The surface covered by the starting nanobody centres on a β-strand of the target, an HTH LytTR-type domain-containing protein from Bacteroidota, and extends over neighbouring strands, loops and helices. All structures and outcomes here are computed, so every statement about binding rests on a prediction of the interface, not a measurement.

Target sequence, possibly a single domain: MDNFLNIQKPNIENGLISVRLNGRINFIKTSDLILLNSDLNYTEMHLVGGKKIVSSRTLLLFEGALKPDQNFIRANRSQLINVNHIQNLIFSQKSKRILLSNGEIIAVSRRKFPMVENHLKSTRL

Starting nanobody: QVKLQESGGGLVQPGESLTLSCAVSVRIRDFDLVGWYRQAPGKQREMVASIGGLGRAFYLDSVKGRFTVSRDNTKNTVKLQMNSLKPEDTAIYYCNAERYTDDGGYDYWGQGTQVTVSS

Backbone model:
């Protein structure tokens, strides 16, 4: 088996997600991930402390890899959020939005917003 | 008119505690986020602690485990319990409240209260 067939998708183990960056495997605590943002075929990861990491992997691959964590919800086509970083739910006449711990405000699709609310009620208890 | 009034600042020794309090002239539950920022001389203002409508608190890494933010929706106060104070915590501490609407956000600040931790 040659090593070229071992190119790895993002993978989660023990609260860490492994991500290949610049030829090296990096381990990131999933609790430090606030938001994952799709930028064309790239994923921009926003971490605690204002740190950002760009991966060449798609948001869809990260969504799949983070599914076992159970705290990540696809809020819209381009954004995957960590529910543990939600500060508040913002209700207005035209939109339903989420305020994150890094100050970012994320639009949530009308279909997905009840799922976010229900998840928050479950984790608060 | 929204007013925020800080109290509880002062001069303390390293390792001591202080409690900052912020009285809000309107209902605190009407805000999406309340909390505390600080600014040391020659530095940019930084968020220290915030607490939103969900009751979750978030903290600057350097104060985690030492500081606790809380809100009292009936008394309309926001508090910051500061334990194990260090000289690097010396700053003017500002109370902040934020509200977001379809047309943008509203941001309200107190005048600040000085916290000095002797070196």
């Amino acid at each position: 088996m040659d090593n070229f067939l071992n190119i790895q998708k993002p993978n989660i183990e023990n609260g860490l997600i492994s991500v290949r960056l610049n030829g090296r495997i990096n381990f990131i605590k999933t609790s430090d991930l606030i938001l994952l943002n799709s930028d064309l075929n790239y994923t921009e990861m926003h971490l605690v402390g204002g740190k950002k990491i760009v991966s060449s992997r798609t948001l869809l691959l990260f969504e799949g890899a983070l599914k076992p964590d159970q705290n990540f919800i696809r809020a819209n086509r381009s954004q995957l959020i960590n529910v543990n970083h939600i500060q508040n739910l913002i209700f207005s006449q035209k939109s339903k939005r989420i305020l994150l711990s890094n100050g970012e405000i994320i639009a949530v699709s009308r279909r997905k917003f009840p799922m976010v609310e229900n998840h928050l009620k479950s984790t608060r208890l | 008119q929204v007013k925020l009034q800080e109290s509880g600042g002062g001069l303390v020794q390293p390792g001591e505690s202080l409690t900052l309090s912020c009285a809000v002239s309107v209902r605190i539950r009407d805000f999406d986020l309340v909390g505390w920022y600080r600014q040391a001389p020659g530095k940019q203002r930084e968020m220290v602690a915030s607490i939103g409508g969900l009751g979750r608190a978030f903290y600057l890494d350097s104060v985690k485990g030492r500081f606790t933010v809380s809100r009292d929706n009936t008394k309309n106060t926001v508090k910051l319990q500061m334990n194990s104070l260090k000289p690097e915590d010396t700053a003017i501490y500002y109370c902040n409240a934020e509200r977001y609407t379809d047309d943008g956000g509203y941001d309200y600040w107190g005048q600040g209260t000085q916290v000095t931790v002797s070196s």

Both chains are numbered sequentially, without an antibody numbering scheme. Substitutions are always in the binder, and each variant is built on and compared with the reference, the best design so far.

## Variant 1

For L33P+L54N+R56K+D102N, predicted affinity declines sharply from the starting design. In that design, binder Leu33 (CDR1) rests on target Gln87 and Leu99, and Leu54 (CDR2) on target Ile86, Gln87, Asn88 and Leu120. Binder Arg56 (CDR2) hydrogen-bonds to target Thr123 and the backbone of Val83 and Ile86, while binder Asp102 (CDR3) bonds to target Ser92 and the backbone of Gln93 and Lys94. With all four altered, no reliable pose emerges.

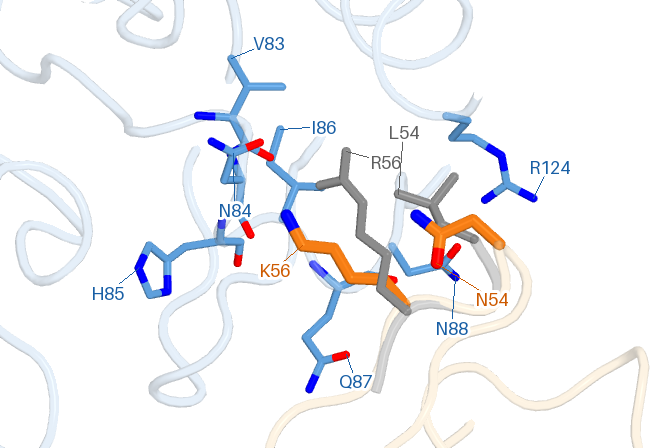
R56K and L54N overlaid on the earlier pose near target Val83, Ile86 and Gln87, with old side chains gray, new ones orange and target residues blue. Only one of the repeated predictions is pictured each time, with dashes for its possible hydrogen bonds; a bond that most other predictions lack is treated as absent in the text.

## Variant 2

In the L33Q+E98Q variant, the binder's predicted hold is stronger, and it becomes the reference. Binder Gln33 only grazes target Gln87 and Leu99, and CDR3 position 98 makes no lasting contact before or after. Binder Asp32 loses its backbone hydrogen bond to target Asn88, but binder Gly52 and Leu54 gain backbone bonds to target Gln87. Closer pairing of CDR2 with the strand may explain the gain.

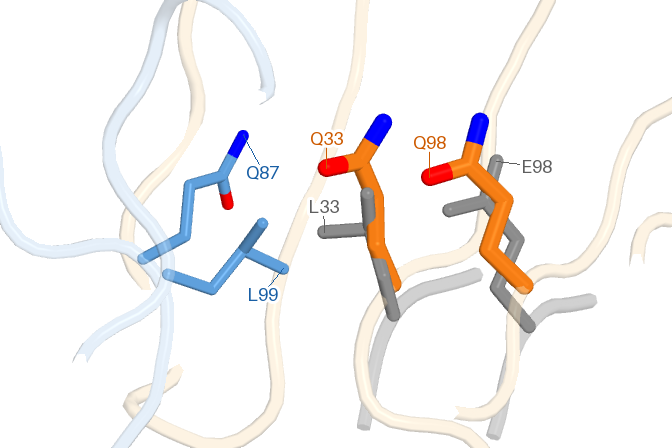
L33Q and E98Q with target Gln87 and Leu99.

## Variant 3

The expected effect of R29Y+Q33L+Q98K+Y100F is weaker binding. Binder Leu33 recovers its old packing, and Phe100 (CDR3) covers target Ile90, Leu99 and Ile105 just as tyrosine does. Binder positions 29 and 98 remain without steady partners, so the contacts leave the decline unexplained.

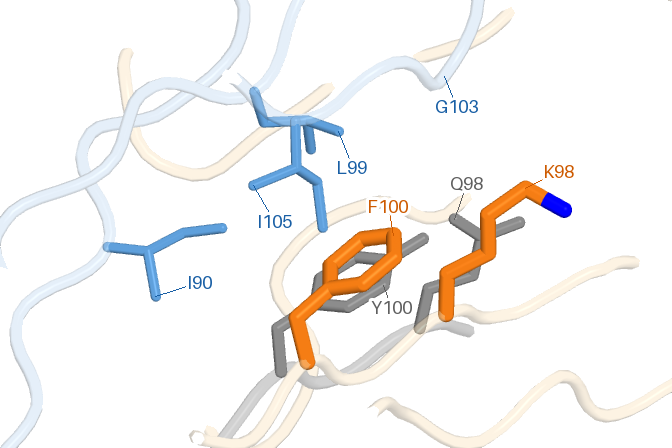
Y100F and Q98K with target Ile90, Leu99 and Ile105.

## Variant 4

With Q33V+R56Y in place, the target is predicted to be engaged less well. The binder adopts a different pose, with Val33 against target Asn88. Its Tyr56 gives up the arginine's hydrogen bonds, lying instead on target Leu89, Glu117 and Leu125 and bonding to Glu117. These contacts apparently fail to compensate for the old arrangement.

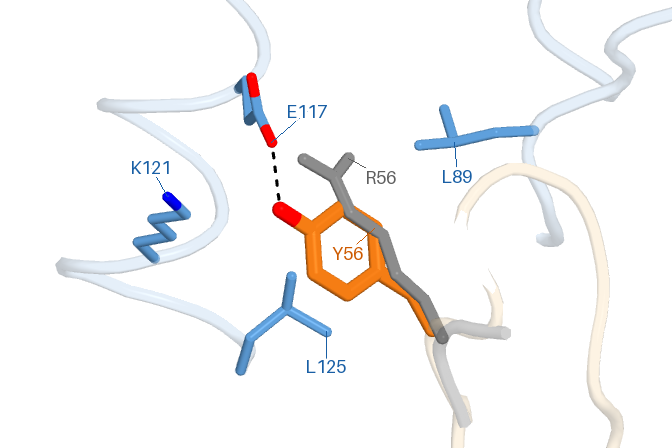
R56Y near target Leu89, Glu117 and Leu125, with the old binder overlaid on the new pose.

## Variant 5

Predicted affinity for D32T+S50M+R56V falls far below the reference, and the complex cannot be modelled with confidence. In the reference, binder Asp32 hydrogen-bonds to target Asn88, and binder Ser50 to target Gln87. Methionine and valine are poorly equipped to replace the polar bonds of Ser50 and Arg56, a plausible cause.

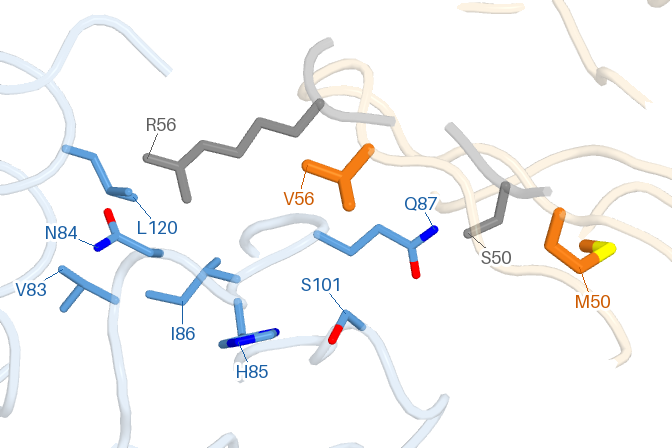
R56V and S50M near target Val83, Ile86 and Gln87.

## Variant 6

The D32E+L54E+F58G+D102A variant has a much weaker computed hold and no dependable pose. Glycine removes the binder ring that lies on target His85, Gln87 and Ser101, and alanine removes the carboxylate facing target Ser92. The glutamates lengthen the binder's partner for target Asn88 and bring charge near target Ile86 and Leu120. Any of these could contribute.

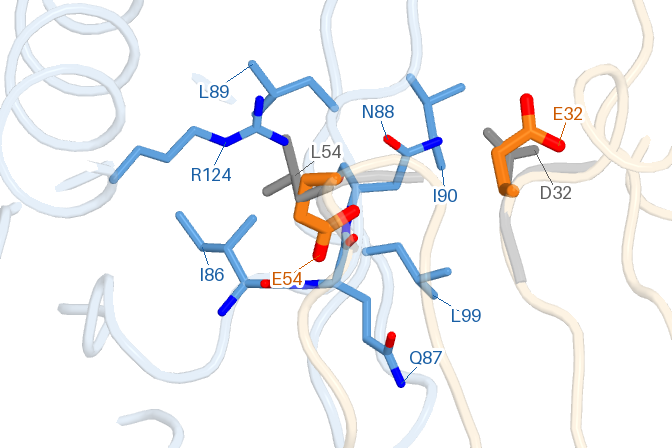
L54E and D32E overlaid on the earlier pose near target Ile86, Gln87 and Asn88.

## Variant 7

R56Y+Y100F is expected to weaken binding greatly, and the binder's placement becomes uncertain. Phenylalanine preserves the packing of position 100 in variant 3, so loss of the binder's Arg56 hydrogen bonds is the likelier cause.

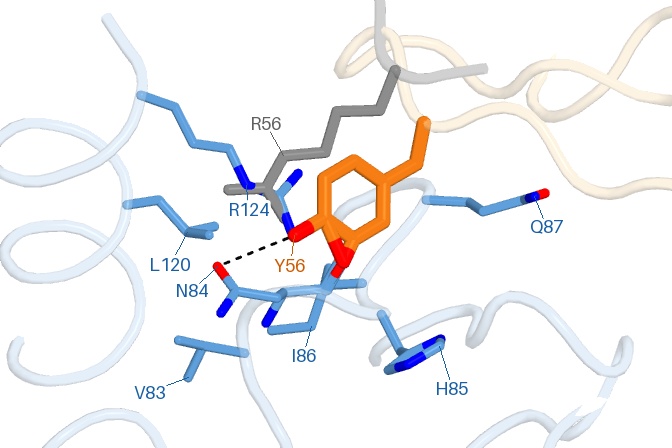
R56Y near target Val83, Ile86 and Leu120.

## Variant 8

With Q33V+R56Y+Y100F, modelled engagement is worse than in the reference. The pose changes, and the contacts resemble those of variant 4: binder Val33 meets target Asn88, and binder Tyr56 bonds to target Glu117 amid Leu89, Lys121 and Leu125. Binder Phe100 keeps its hydrophobic partners but does not rescue the combination.

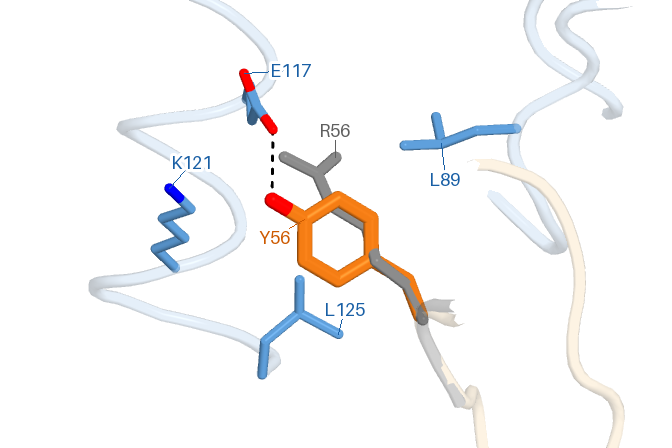
R56Y near target Leu89, Glu117 and Lys121, with the old binder overlaid on the new pose.

## Variant 9

Predicted affinity improves with Q33V+Y100F+D103S, which becomes the reference. Binder Val33 packs against target Leu99, which glutamine only brushes, and binder Phe100 stays on target Ile90, Leu99 and Ile105. Binder Asp32 slips off Ile90, and position 103 has no stable contact either way. Nonpolar side chains plausibly suit this hydrophobic patch, but the contrast with variant 8 could reflect keeping Arg56, adding Ser103, or both.

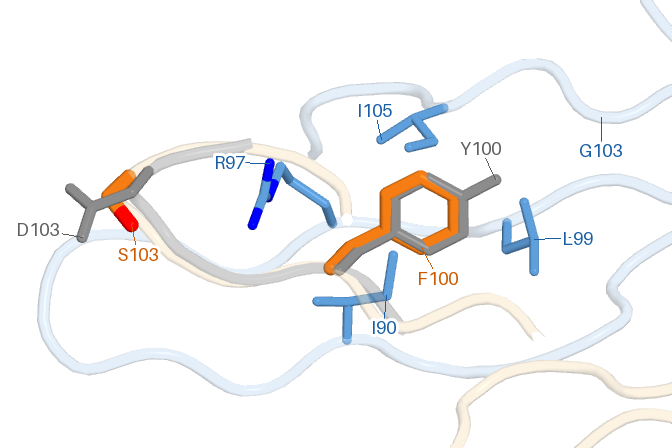
Y100F and D103S with target Ile90, Leu99 and Ile105.

## Variant 10

In the G53S+R56Y variant, the predicted hold is far weaker. Binder Ser53, like the glycine before it, scarcely reaches the strand, while Tyr56 trades the arginine's bonds for packing on target Leu120 and Arg124. As the pose shifts, binder Asp32 loses its bond to target Asn88 and binder Leu54 leaves target Ile86 and Gln87, seemingly with too little in return.

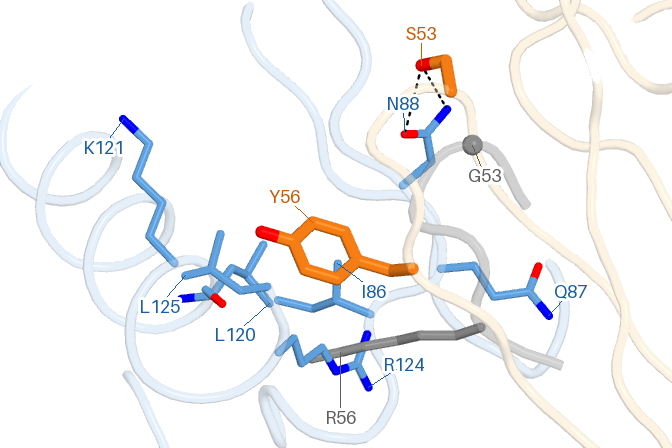
R56Y and G53S near target Asn88, Leu120 and Arg124.

## Variant 11

The computed effect of D32S+S50T+I51L+R56H is much weaker binding, with no trustworthy pose. Binder Ile51 has only slight contact with target Gln87, but the other three positions supply hydrogen bonds. Histidine lacks arginine's reach, and the changes at 32 and 50 may disturb bonds to target Asn88 and Gln87.

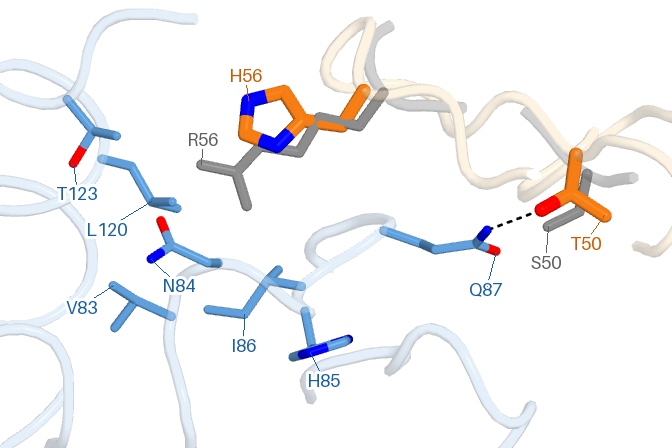
R56H and S50T near target Val83, Ile86 and Gln87.

## Variant 12

With D32S+V33A, the target is expected to be engaged less well. Binder Ser32 bonds to target Asn88 through its backbone, replacing the aspartate's side-chain bond, and Ala33 hardly reaches target Leu99. Binder Asp102 also loses its bond to the target Gln93 backbone. Both side chains are smaller, suggesting a looser CDR1 fit.

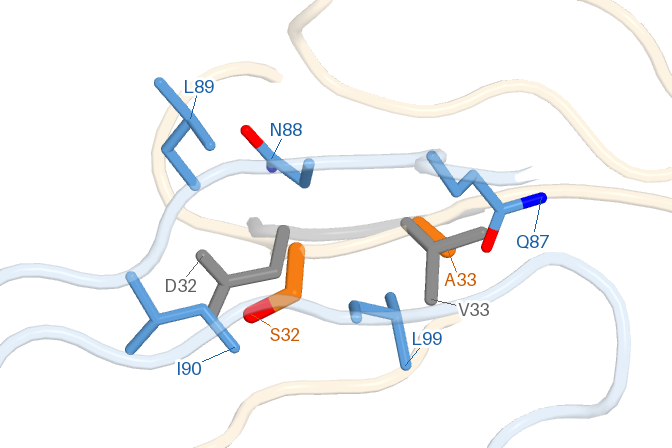
D32S and V33A near target Asn88 and Leu99.

## Variant 13

For V33T+G53L+D102E, predicted affinity drops steeply. Binder Thr33 contacts target Gln87 instead of Leu99, and the bulkier Leu53 packs on target Asn88. Binder Glu102 retains target Ser92 but loses its contacts with Gln93 and Lys94. The extra methylene may misplace the carboxylate against this loop, though its effect is not isolated.

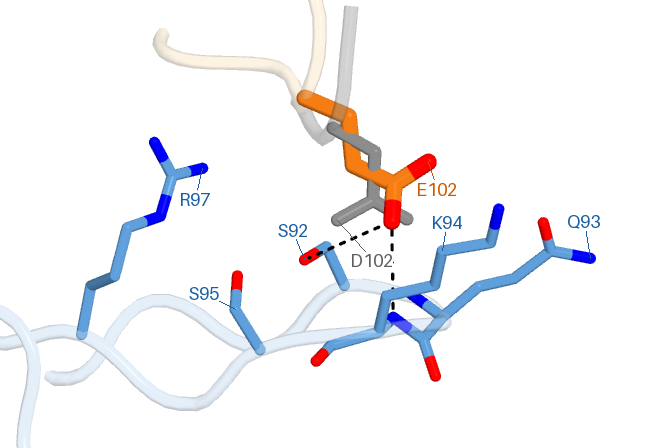
D102E near target Ser92, Gln93 and Lys94.

## Variant 14

In the R29E+G53S+R56Y+A57T variant, the modelled hold is stronger, making it the reference. The pose shifts, and binder Tyr56, in place of the arginine's bonds, packs on target Leu120, Lys121, Arg124 and Leu125 while its backbone bonds to target Asn88. Binder Thr57, unlike alanine, engages the target, bonding to the Arg124 backbone through both main chain and hydroxyl. Binder Glu29 and Ser53 have no steady contacts.

Binder Asp32 loses its bond to target Asn88, where binder Val33 now packs. Binder Leu54 moves from target Ile86 and Gln87 to Phe91, and framework Met47 reaches target Gln87. Only R29E+A57T separates this design from variant 10. Thr57 probably secures the shifted loop, although a contribution from the charge reversal at 29 cannot be excluded.

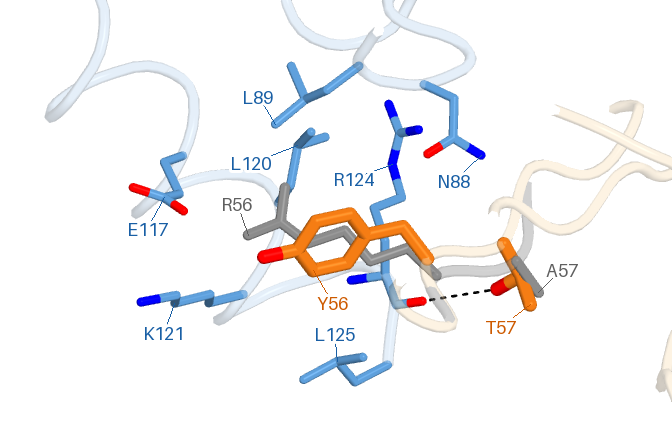
R56Y and A57T near target Asn88, Leu120 and Arg124, with the old binder overlaid on the new pose.

## Variant 15

The expected effect of S50T+L54Y+G55D is a large loss of binding. Binder Thr50 keeps the bond to target Gln87 but not the packing. Binder Tyr54 adds target Glu117, Lys121 and Arg124 to the leucine's Phe91 contact, and binder Asp55 forms a salt bridge with Arg124, which glycine only skims. Binder Asp32 and Ser53 gain bonds to target Asn88, yet binder Tyr56 loses Asn88, Lys121 and Leu125. Unseating that tyrosine may outweigh the additions.

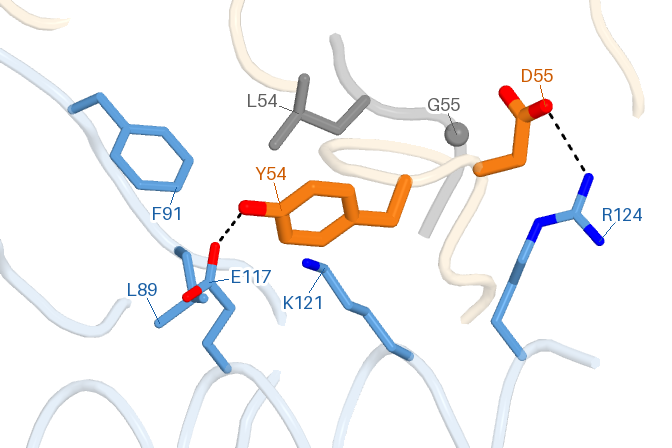
L54Y and G55D near target Phe91, Glu117 and Arg124.

## Variant 16

With D32Y+S50A+G52E+L54F, predicted engagement is far poorer, and no convincing pose is found. Binder Asp32 has no steady contact to lose, but Ala50 lacks the hydroxyl that bonds to target Gln87. Larger side chains at binder position 52, beside target Asn88, and 54, against target Phe91, may crowd the interface.

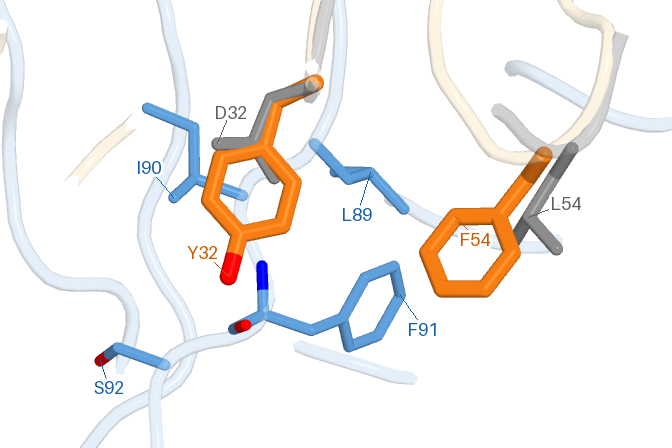
D32Y and L54F overlaid on the earlier pose near target Ile90 and Phe91.

## What the predictions favor

Variant 14 is the best design, with a confidently modelled interface and far better predicted binding than the start. It carries R29E+L33V+G53S+R56Y+A57T+E98Q+Y100F+D103S.

Final nanobody: QVKLQESGGGLVQPGESLTLSCAVSVRIEDFDVVGWYRQAPGKQREMVASIGSLGYTFYLDSVKGRFTVSRDNTKNTVKLQMNSLKPEDTAIYYCNAQRFTDSGGYDYWGQGTQVTVSS

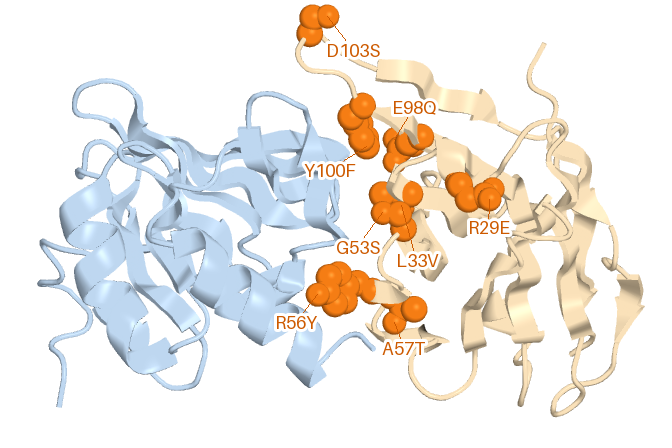
The final complex, with the target pale blue, the binder pale orange and side chains that differ from the start as orange spheres.

The predictions favor an aromatic ring at binder position 100 over target Ile90, Leu99 and Ile105, and a short acid at 102 beside target Ser92 and Lys94, with the backbone of binder Thr101 bonding to target Arg97. Along the central strand, the best design keeps a small hydroxyl at 50 and Phe58 against target Gln87, compact Val33 against target Asn88, and Leu54 against target Phe91.

At binder position 56, the predictions favor arginine in the original pose. Tyrosine, packed on target Leu120, Lys121, Arg124 and Leu125, improves predicted binding only in the variant that also supplies Thr57 and Glu29. They disfavor replacing Arg56 without such support, as well as combinations that alter Ser50, Leu54 or Asp102, or that add contacts while displacing Tyr56. Because every variant combines substitutions, these preferences are firmer for the combinations than for any single residue.